# Side-chain swaps in a minibinder against a retroviral aspartyl protease

The target is a retroviral aspartyl protease from a Dehalococcoidia bacterium.

Target sequence: MRALEIQVRVRNPLGGDYEKATMTVDTGASYSKLPSSLLEKLGIEREPQPYPVVLADDRVEEYSIGQASFEIAGPARTSPVLFGEEGIALLGATSLQALGLIPDTQNHELVDAKLLMVGMRSADNSATGYPL

The site combines a loop of mostly small residues with a pair of strands carrying nonpolar and acidic side chains. The starting design is a helical minibinder of 64 residues.

Starting sequence: MAERLLKAMLKMQPLSGEEYERRKEKYNSMSDEELSESFKRIIESAERVGNTAMAEEFKRAKNQ

At the outset, the binder's first loop and helix 2 meet target Thr27, Ser30 and Tyr31. Binder Met9, Ile42 and Met54 gather around target Val54, while polar side chains from helices 2 and 3 surround target Asp58.

All structures and effects here come from comparing computed models, not from measurement. Each mutant is judged against the template, meaning the best design so far.

## M12Y and S16Q

What happens when binder Met12 in helix 1 becomes tyrosine and Ser16 in the following loop becomes glutamine?

Result: The pair gives a predicted gain. Met12 only grazes target Pro52, whereas Tyr12 rests against it, as aromatic rings often do with proline. Gln16 keeps the backbone hydrogen bond to target Ser30 but lacks serine's bond to target Thr27. Binder Glu19 and Arg22 gain bonds to the target backbone at Ser30 and Gly28, respectively. This mutant cannot apportion the credit, and both swaps enter the template.

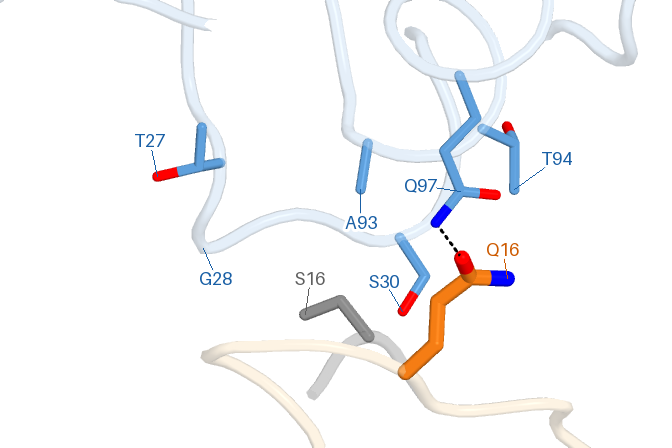
S16Q, with the old side chain in gray, the new one in orange and target Thr27, Gly28, Ser30, Ala93, Thr94 and Gln97 in blue. Throughout, dashed lines are the polar contacts of just the one model drawn; the text counts only contacts that most of the models share.

## Q16S

What if binder Gln16 returns to serine while Tyr12 stays?

Result: The predicted effect is negative. The backbone of Gln16 hydrogen-bonds to target Ser30, but Ser16 finds no lasting partner here. This swap isolates position 16 and shows that glutamine is preferred alongside Tyr12, so the template keeps it.

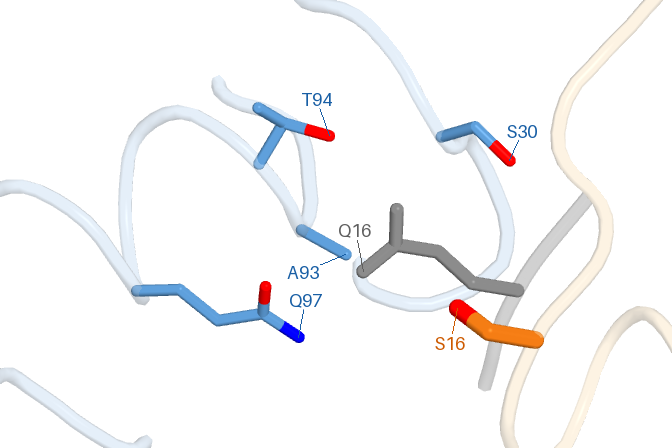
Q16S beside target Ser30, Ala93, Thr94 and Gln97.

## S45V and M54Y

How does the binder fare with valine for Ser45 in helix 3 and tyrosine for Met54 in helix 4?

Result: The combination is predicted to be highly damaging. In the template, Ser45 hydrogen-bonds to the backbone of target Val60, and Met54 lies against target Pro52 and Val60. Valine has no hydroxyl, and tyrosine is bulkier and stiffer than methionine. Either could matter, but the mutant cannot be placed reliably on the target, so its contacts are unknown.

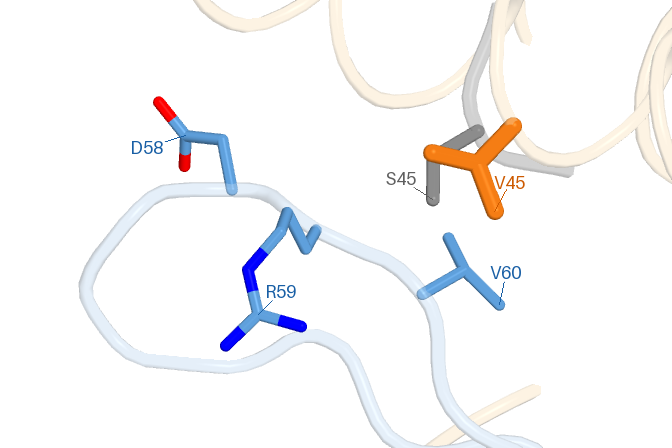
S45V with target Asp58, Arg59 and Val60, the mutant overlaid on the template's pose.

## P14F

What follows from replacing Pro14, in the binder's first loop, with phenylalanine?

Result: This swap is expected to enhance affinity greatly. Pro14 leans on target Tyr51. Phe14 instead presses against target Ser30 and Tyr31 and hydrogen-bonds to Tyr51 through its backbone. Binder Gln16 also settles against target Ser30 and Ala93. The ring probably covers more surface, and removing proline frees a backbone NH and may let the loop fit better. The mutant becomes the template.

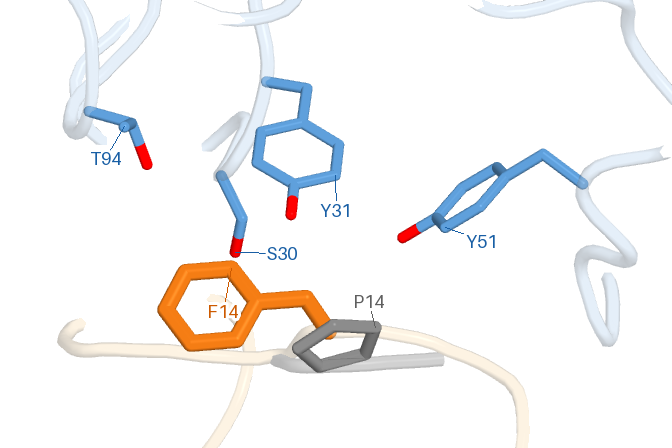
P14F among target Ser30, Tyr31, Tyr51 and Thr94.

## Q13F

What does phenylalanine do in place of Gln13, in the same binder loop?

Result: A large loss is predicted. Gln13 lies against target Tyr51 and Val53 and hydrogen-bonds to the backbone of Val54. Phe13 touches target Pro52, Val53, Val54 and Val60, but its ring cannot make that bond, and binder Tyr12 loses its hold on Pro52. Nonpolar contact apparently cannot replace a well-placed polar anchor.

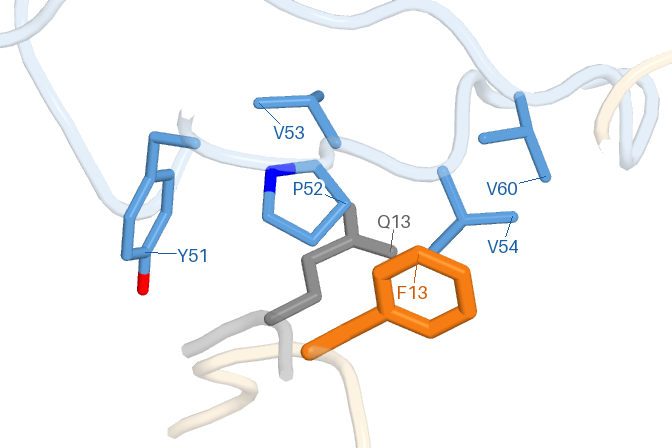
Q13F with target Tyr51, Pro52, Val53, Val54 and Val60.

## R22I

How does isoleucine compare with Arg22 in the binder's helix 2?

Result: It is predicted to be strongly deleterious. Arg22 hydrogen-bonds to the backbone of target Gly28, while the shorter, nonpolar Ile22 makes no consistent contact. The binder shifts, and its Phe14 and Gln16 lose their backbone bonds to the target. Arginine's reach may help hold the whole arrangement in place.

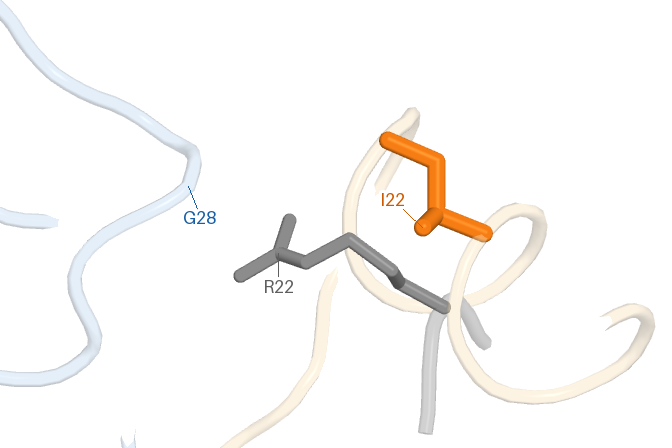
R22I near target Gly28.

## A46N and N51K

Suppose binder Ala46 in helix 3 becomes asparagine and Asn51 in the next loop becomes lysine. What is the effect?

Result: The predicted effect is strongly negative. In the template, Ala46 just brushes target Val60, and Asn51 hydrogen-bonds to target Glu62. Lysine might seem a natural partner for that acid, but the mutant has no dependable modelled position. Crowding at 46 and a lost bond at 51 both remain conjectures.

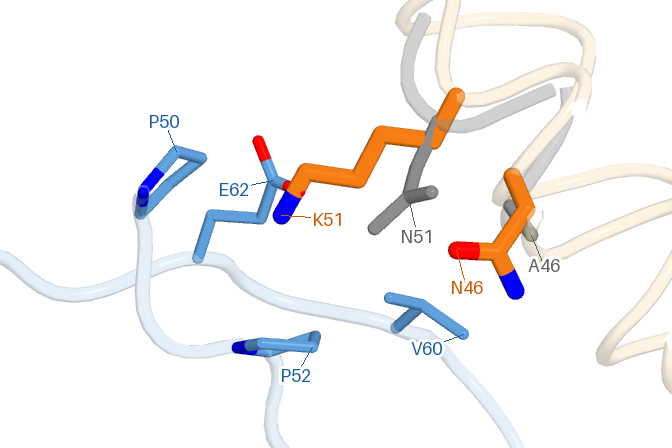
A46N and N51K with target Pro50, Pro52, Val60 and Glu62, the mutant overlaid on the template's pose.

## L15A

What comes of exchanging Leu15, in the binder's first loop, for alanine?

Result: The swap is expected to reduce affinity sharply. Leu15 only skims target Ser30, and Ala15 has no stable contact, so direct contacts explain little. However, the binder moves, and its Phe14 parts from target Tyr31 and loses the bond to Tyr51. Leucine may support the loop shape that positions its neighbors.

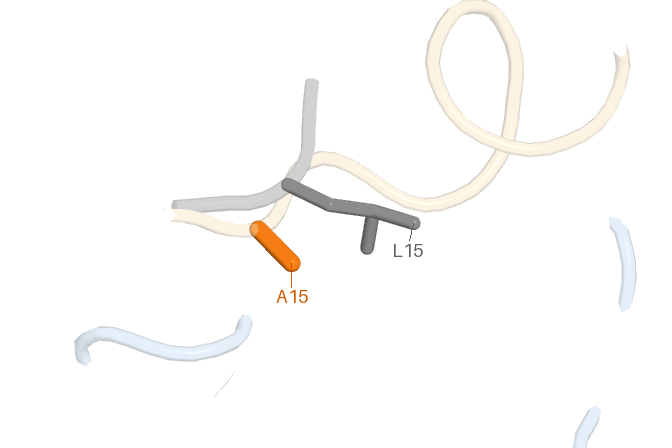
L15A, with the template overlaid on the new pose and no target residue near enough to draw.

## E19T

What if threonine takes the place of Glu19 in the binder's helix 2?

Result: The mutant shows a large predicted loss. Glu19 hydrogen-bonds to both the backbone and the side chain of target Ser30, whereas Thr19 holds no steady contact. The pose changes, and binder Gln13 loses its bond to target Val54. Threonine is polar but probably too short to span the gap.

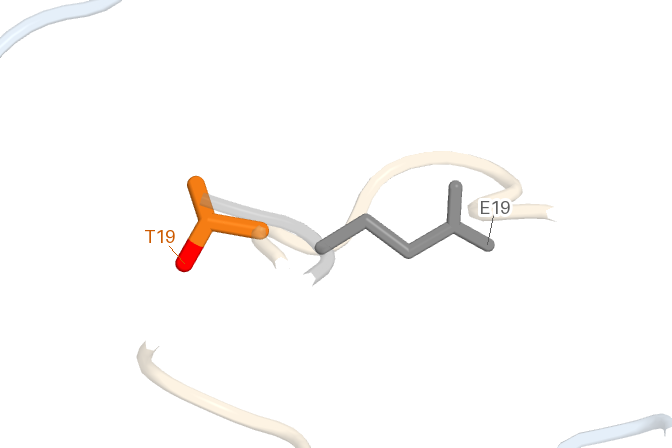
E19T, with the template overlaid on the new pose and no target residue within drawing range.

## L10A and Q16S

How does the binder respond to alanine for Leu10 in helix 1 together with serine for loop residue Gln16?

Result: These swaps are predicted to be deleterious. Neither residue at position 10 engages the target steadily. In the current template, Gln16 touches target Ala93 and hydrogen-bonds to Thr94 and Gln97, all in a helix, while Ser16 engages only target Ser30. Lost reach is a plausible cause, though L10A may contribute.

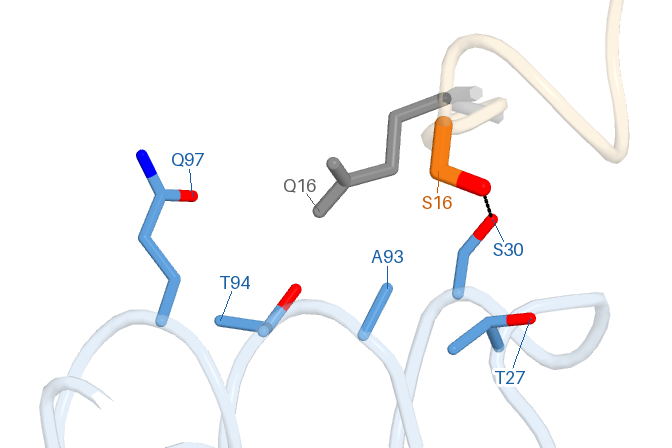
Q16S with target Thr27, Ser30, Ala93, Thr94 and Gln97.

## Q13L and Q16S

What happens when the binder's loop residues Gln13 and Gln16 become leucine and serine, respectively?

Result: A loss is predicted. Leu13 sits against target Pro52 and Val54 without glutamine's bond to the Val54 backbone, and Ser16 again falls short of the target helix. New binder contacts around target Asp57 and Asp58 do not appear to compensate. The share of each swap is unresolved.

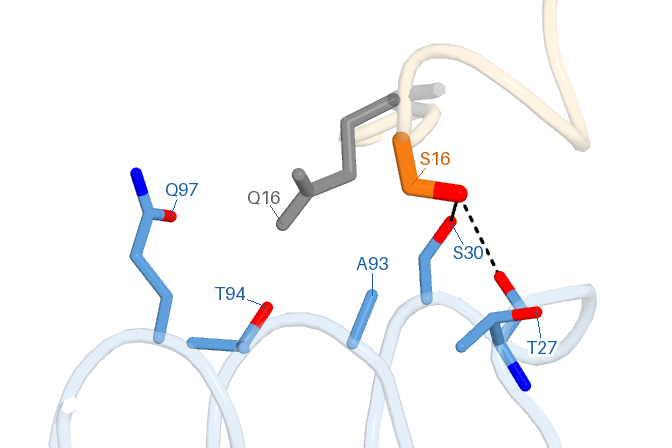
Q16S near target Thr27, Ser30, Ala93, Thr94 and Gln97.

## I42F

What is the effect of phenylalanine for Ile42 in the binder's helix 3?

Result: The swap is predicted to be very damaging. Ile42 nestles against target Val54 and Asp58. Phe42 keeps both partners, adds target Val60 and forms a backbone bond with Asp58. Across the interface, however, binder Gln16 loses its close fit against target Ser30 and Ala93. The larger ring may alter how the binder sits, adding local contact at a distant cost.

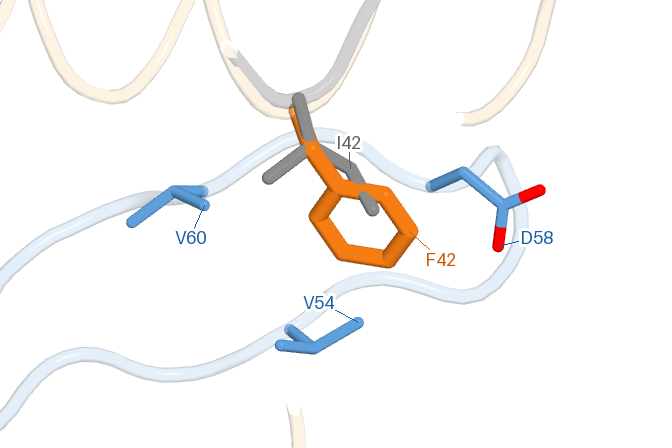
I42F beside target Val54, Asp58 and Val60.

## K26R and V49I

How does the binder fare with arginine for Lys26 in helix 2 and isoleucine for Val49 in helix 3?

Result: The pair is predicted to be neutral. Like lysine, Arg26 forms a salt bridge with target Asp58 and bonds to the backbone of Ala56. Ile49 retains valine's contact with target Glu62 and also reaches Val60. Conserved chemistry probably explains the tolerance. The template keeps Lys26 and Val49.

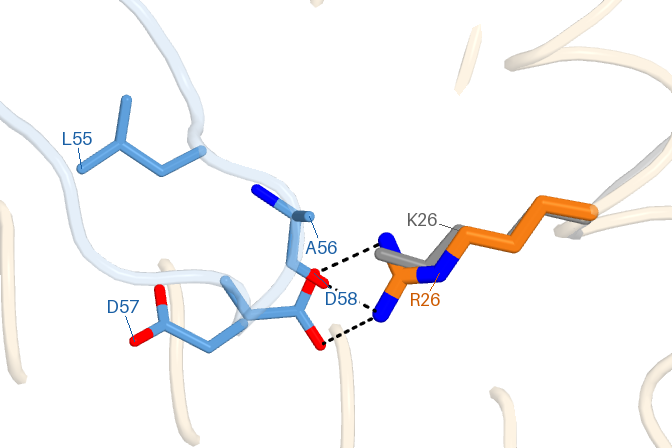
K26R with target Leu55, Ala56, Asp57 and Asp58.

## L15Q

What does glutamine do in place of binder loop residue Leu15?

Result: Its predicted effect is strongly negative. Leucine's faint contact with target Ser30 gives way to faint contacts with target Asp26, Gly28 and Leu90. The binder repositions, and its Gln13 loses the bond to target Val54. Since alanine also disturbs the pose, the loop may need both bulk and nonpolar character here.

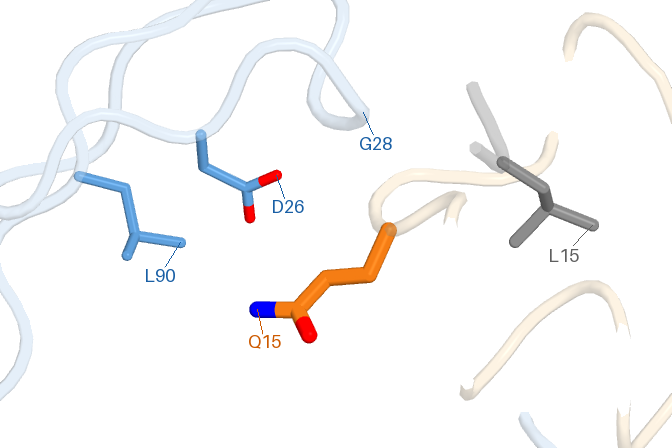
L15Q with target Asp26, Gly28 and Leu90, the template overlaid on the new pose.

## Y12L and E19S

What if binder Tyr12 in helix 1 becomes leucine and Glu19 in helix 2 becomes serine?

Result: Together they are expected to reduce affinity greatly. Leu12 does not keep tyrosine's contact with target Pro52. Ser19 merely grazes target Gly28, without glutamate's bonds to Ser30, and binder Phe14 loses its contacts with target Ser30, Tyr31 and Tyr51. This fits the need for reach suggested by E19T, although either swap could be responsible.

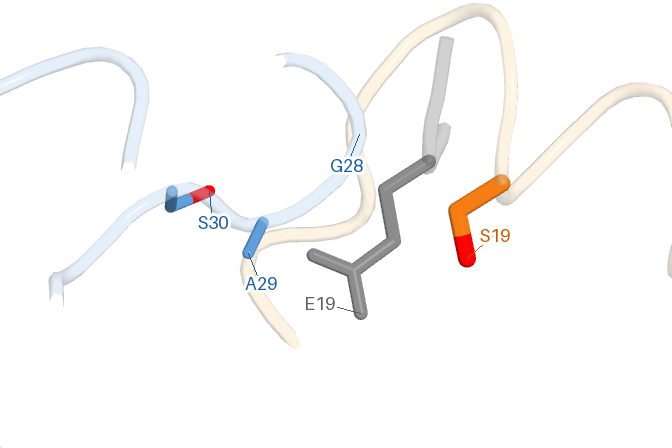
E19S beside target Gly28, Ala29 and Ser30.

## Y12W and F14L

What follows from tryptophan for binder Tyr12 in helix 1 and leucine for Phe14 in the loop?

Result: The outcome is a large predicted loss. Trp12 does not hold on to target Pro52. Leu14 leaves the site of Phe14 at target Ser30 and Tyr31 for Pro52, Val53 and Val54, and binder Gln13 loses its bond to that strand. The loop seems to fall out of register, with neither swap isolated as the cause.

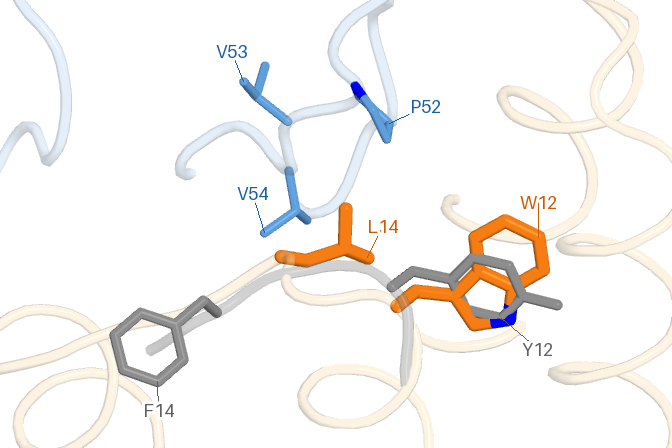
Y12W and F14L with target Pro52, Val53 and Val54, the template overlaid on the new pose.

## M9E and E19Q

How does the binder respond to glutamate for Met9 in helix 1 and glutamine for Glu19 in helix 2?

Result: The mutant is predicted to be highly deleterious. Glu9 still touches target Val54, but puts a charge beside a nonpolar group. Gln19 keeps the bond to the side chain of target Ser30 and loses the one to its backbone, while binder Phe14 and Gln16 no longer fit closely against that serine. Partly burying a charge at 9 or removing one at 19 could each be costly.

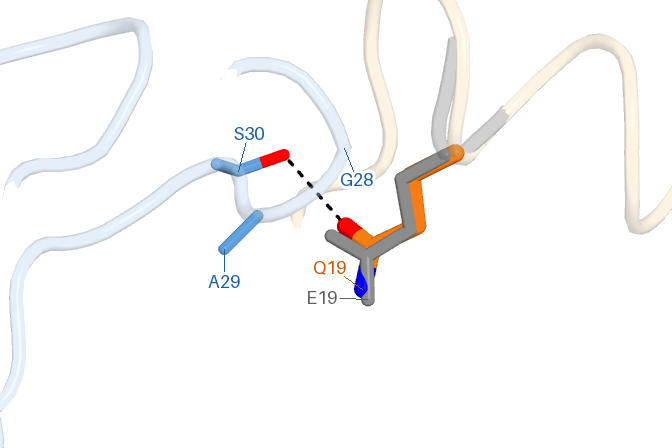
E19Q with target Gly28, Ala29 and Ser30.

## Y12M and Q16S

With Phe14 in place, what happens if binder Tyr12 and Gln16 revert to methionine and serine?

Result: The predicted loss is large. Met12 scarcely meets target Pro52, where tyrosine rests. Ser16 stays on target Ser30 and bonds to the backbone of Thr27, but gives up glutamine's links to Ala93, Thr94 and Gln97. The other Q16S mutants lose less, which suggests that Tyr12 contributes too.

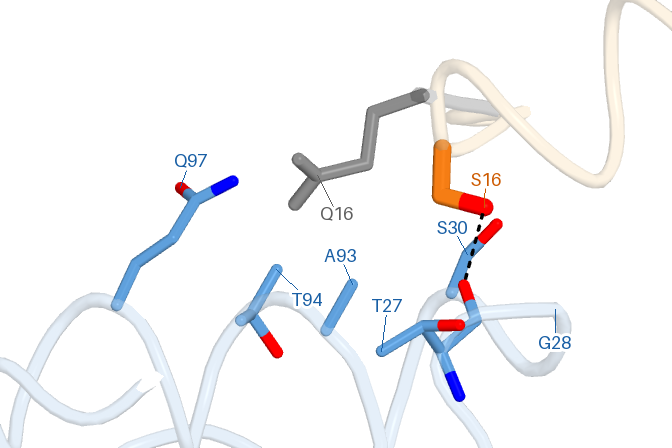
Q16S among target Thr27, Gly28, Ser30, Ala93, Thr94 and Gln97.

## The design with M12Y, P14F and S16Q

The best design overall carries M12Y, P14F and S16Q. It shows a large predicted gain over the start, and its interface is modelled with confidence.

Final sequence: MAERLLKAMLKYQFLQGEEYERRKEKYNSMSDEELSESFKRIIESAERVGNTAMAEEFKRAKNQ

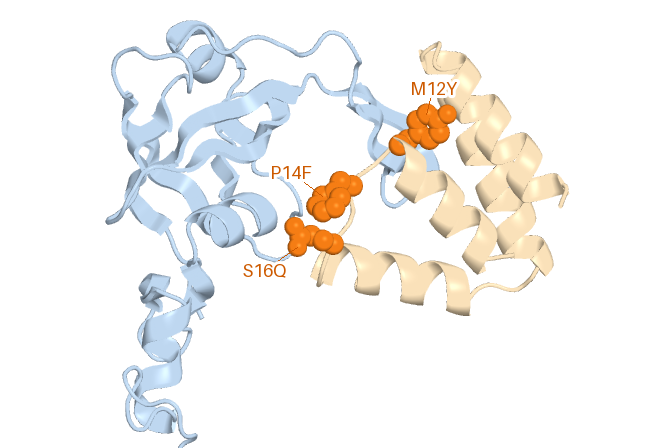
The whole final complex, with the target in pale blue, the binder in pale orange and the side chains changed from the start as orange spheres.

## What this target wants from a binder

The predictions favor a binder whose first loop and flanking helices join several parts of the site. Tyr12 rests on target Pro52, Gln13 bonds to the backbone of target Val54, and aromatic Phe14 covers target Ser30 and Tyr31. Long polar side chains supply reach: Gln16 to target Thr94 and Gln97, Glu19 to target Ser30, and Arg22 to target Gly28. Leucine is favored at binder position 15, perhaps for loop shape.

Along the target's strands, the favored design places nonaromatic, nonpolar side chains at binder positions 9, 42 and 54, against the patch formed by target Pro52, Val54 and Val60. Positive charges at binder positions 26 and 41 meet target Asp58, and binder Ser45 and Asn51 bond to target Val60 and Glu62, respectively. Apart from Ile42, these choices rest on modelled contacts or paired swaps. The conservative pair K26R and V49I is predicted to be tolerated.

The predictions argue against shortening the binder's polar side chains at 16, 19 and 22, trading the hydrogen bond at 13 for nonpolar bulk, or putting phenylalanine at 42. They also warn against treating a residue with little target contact, such as binder Leu15, as free to change.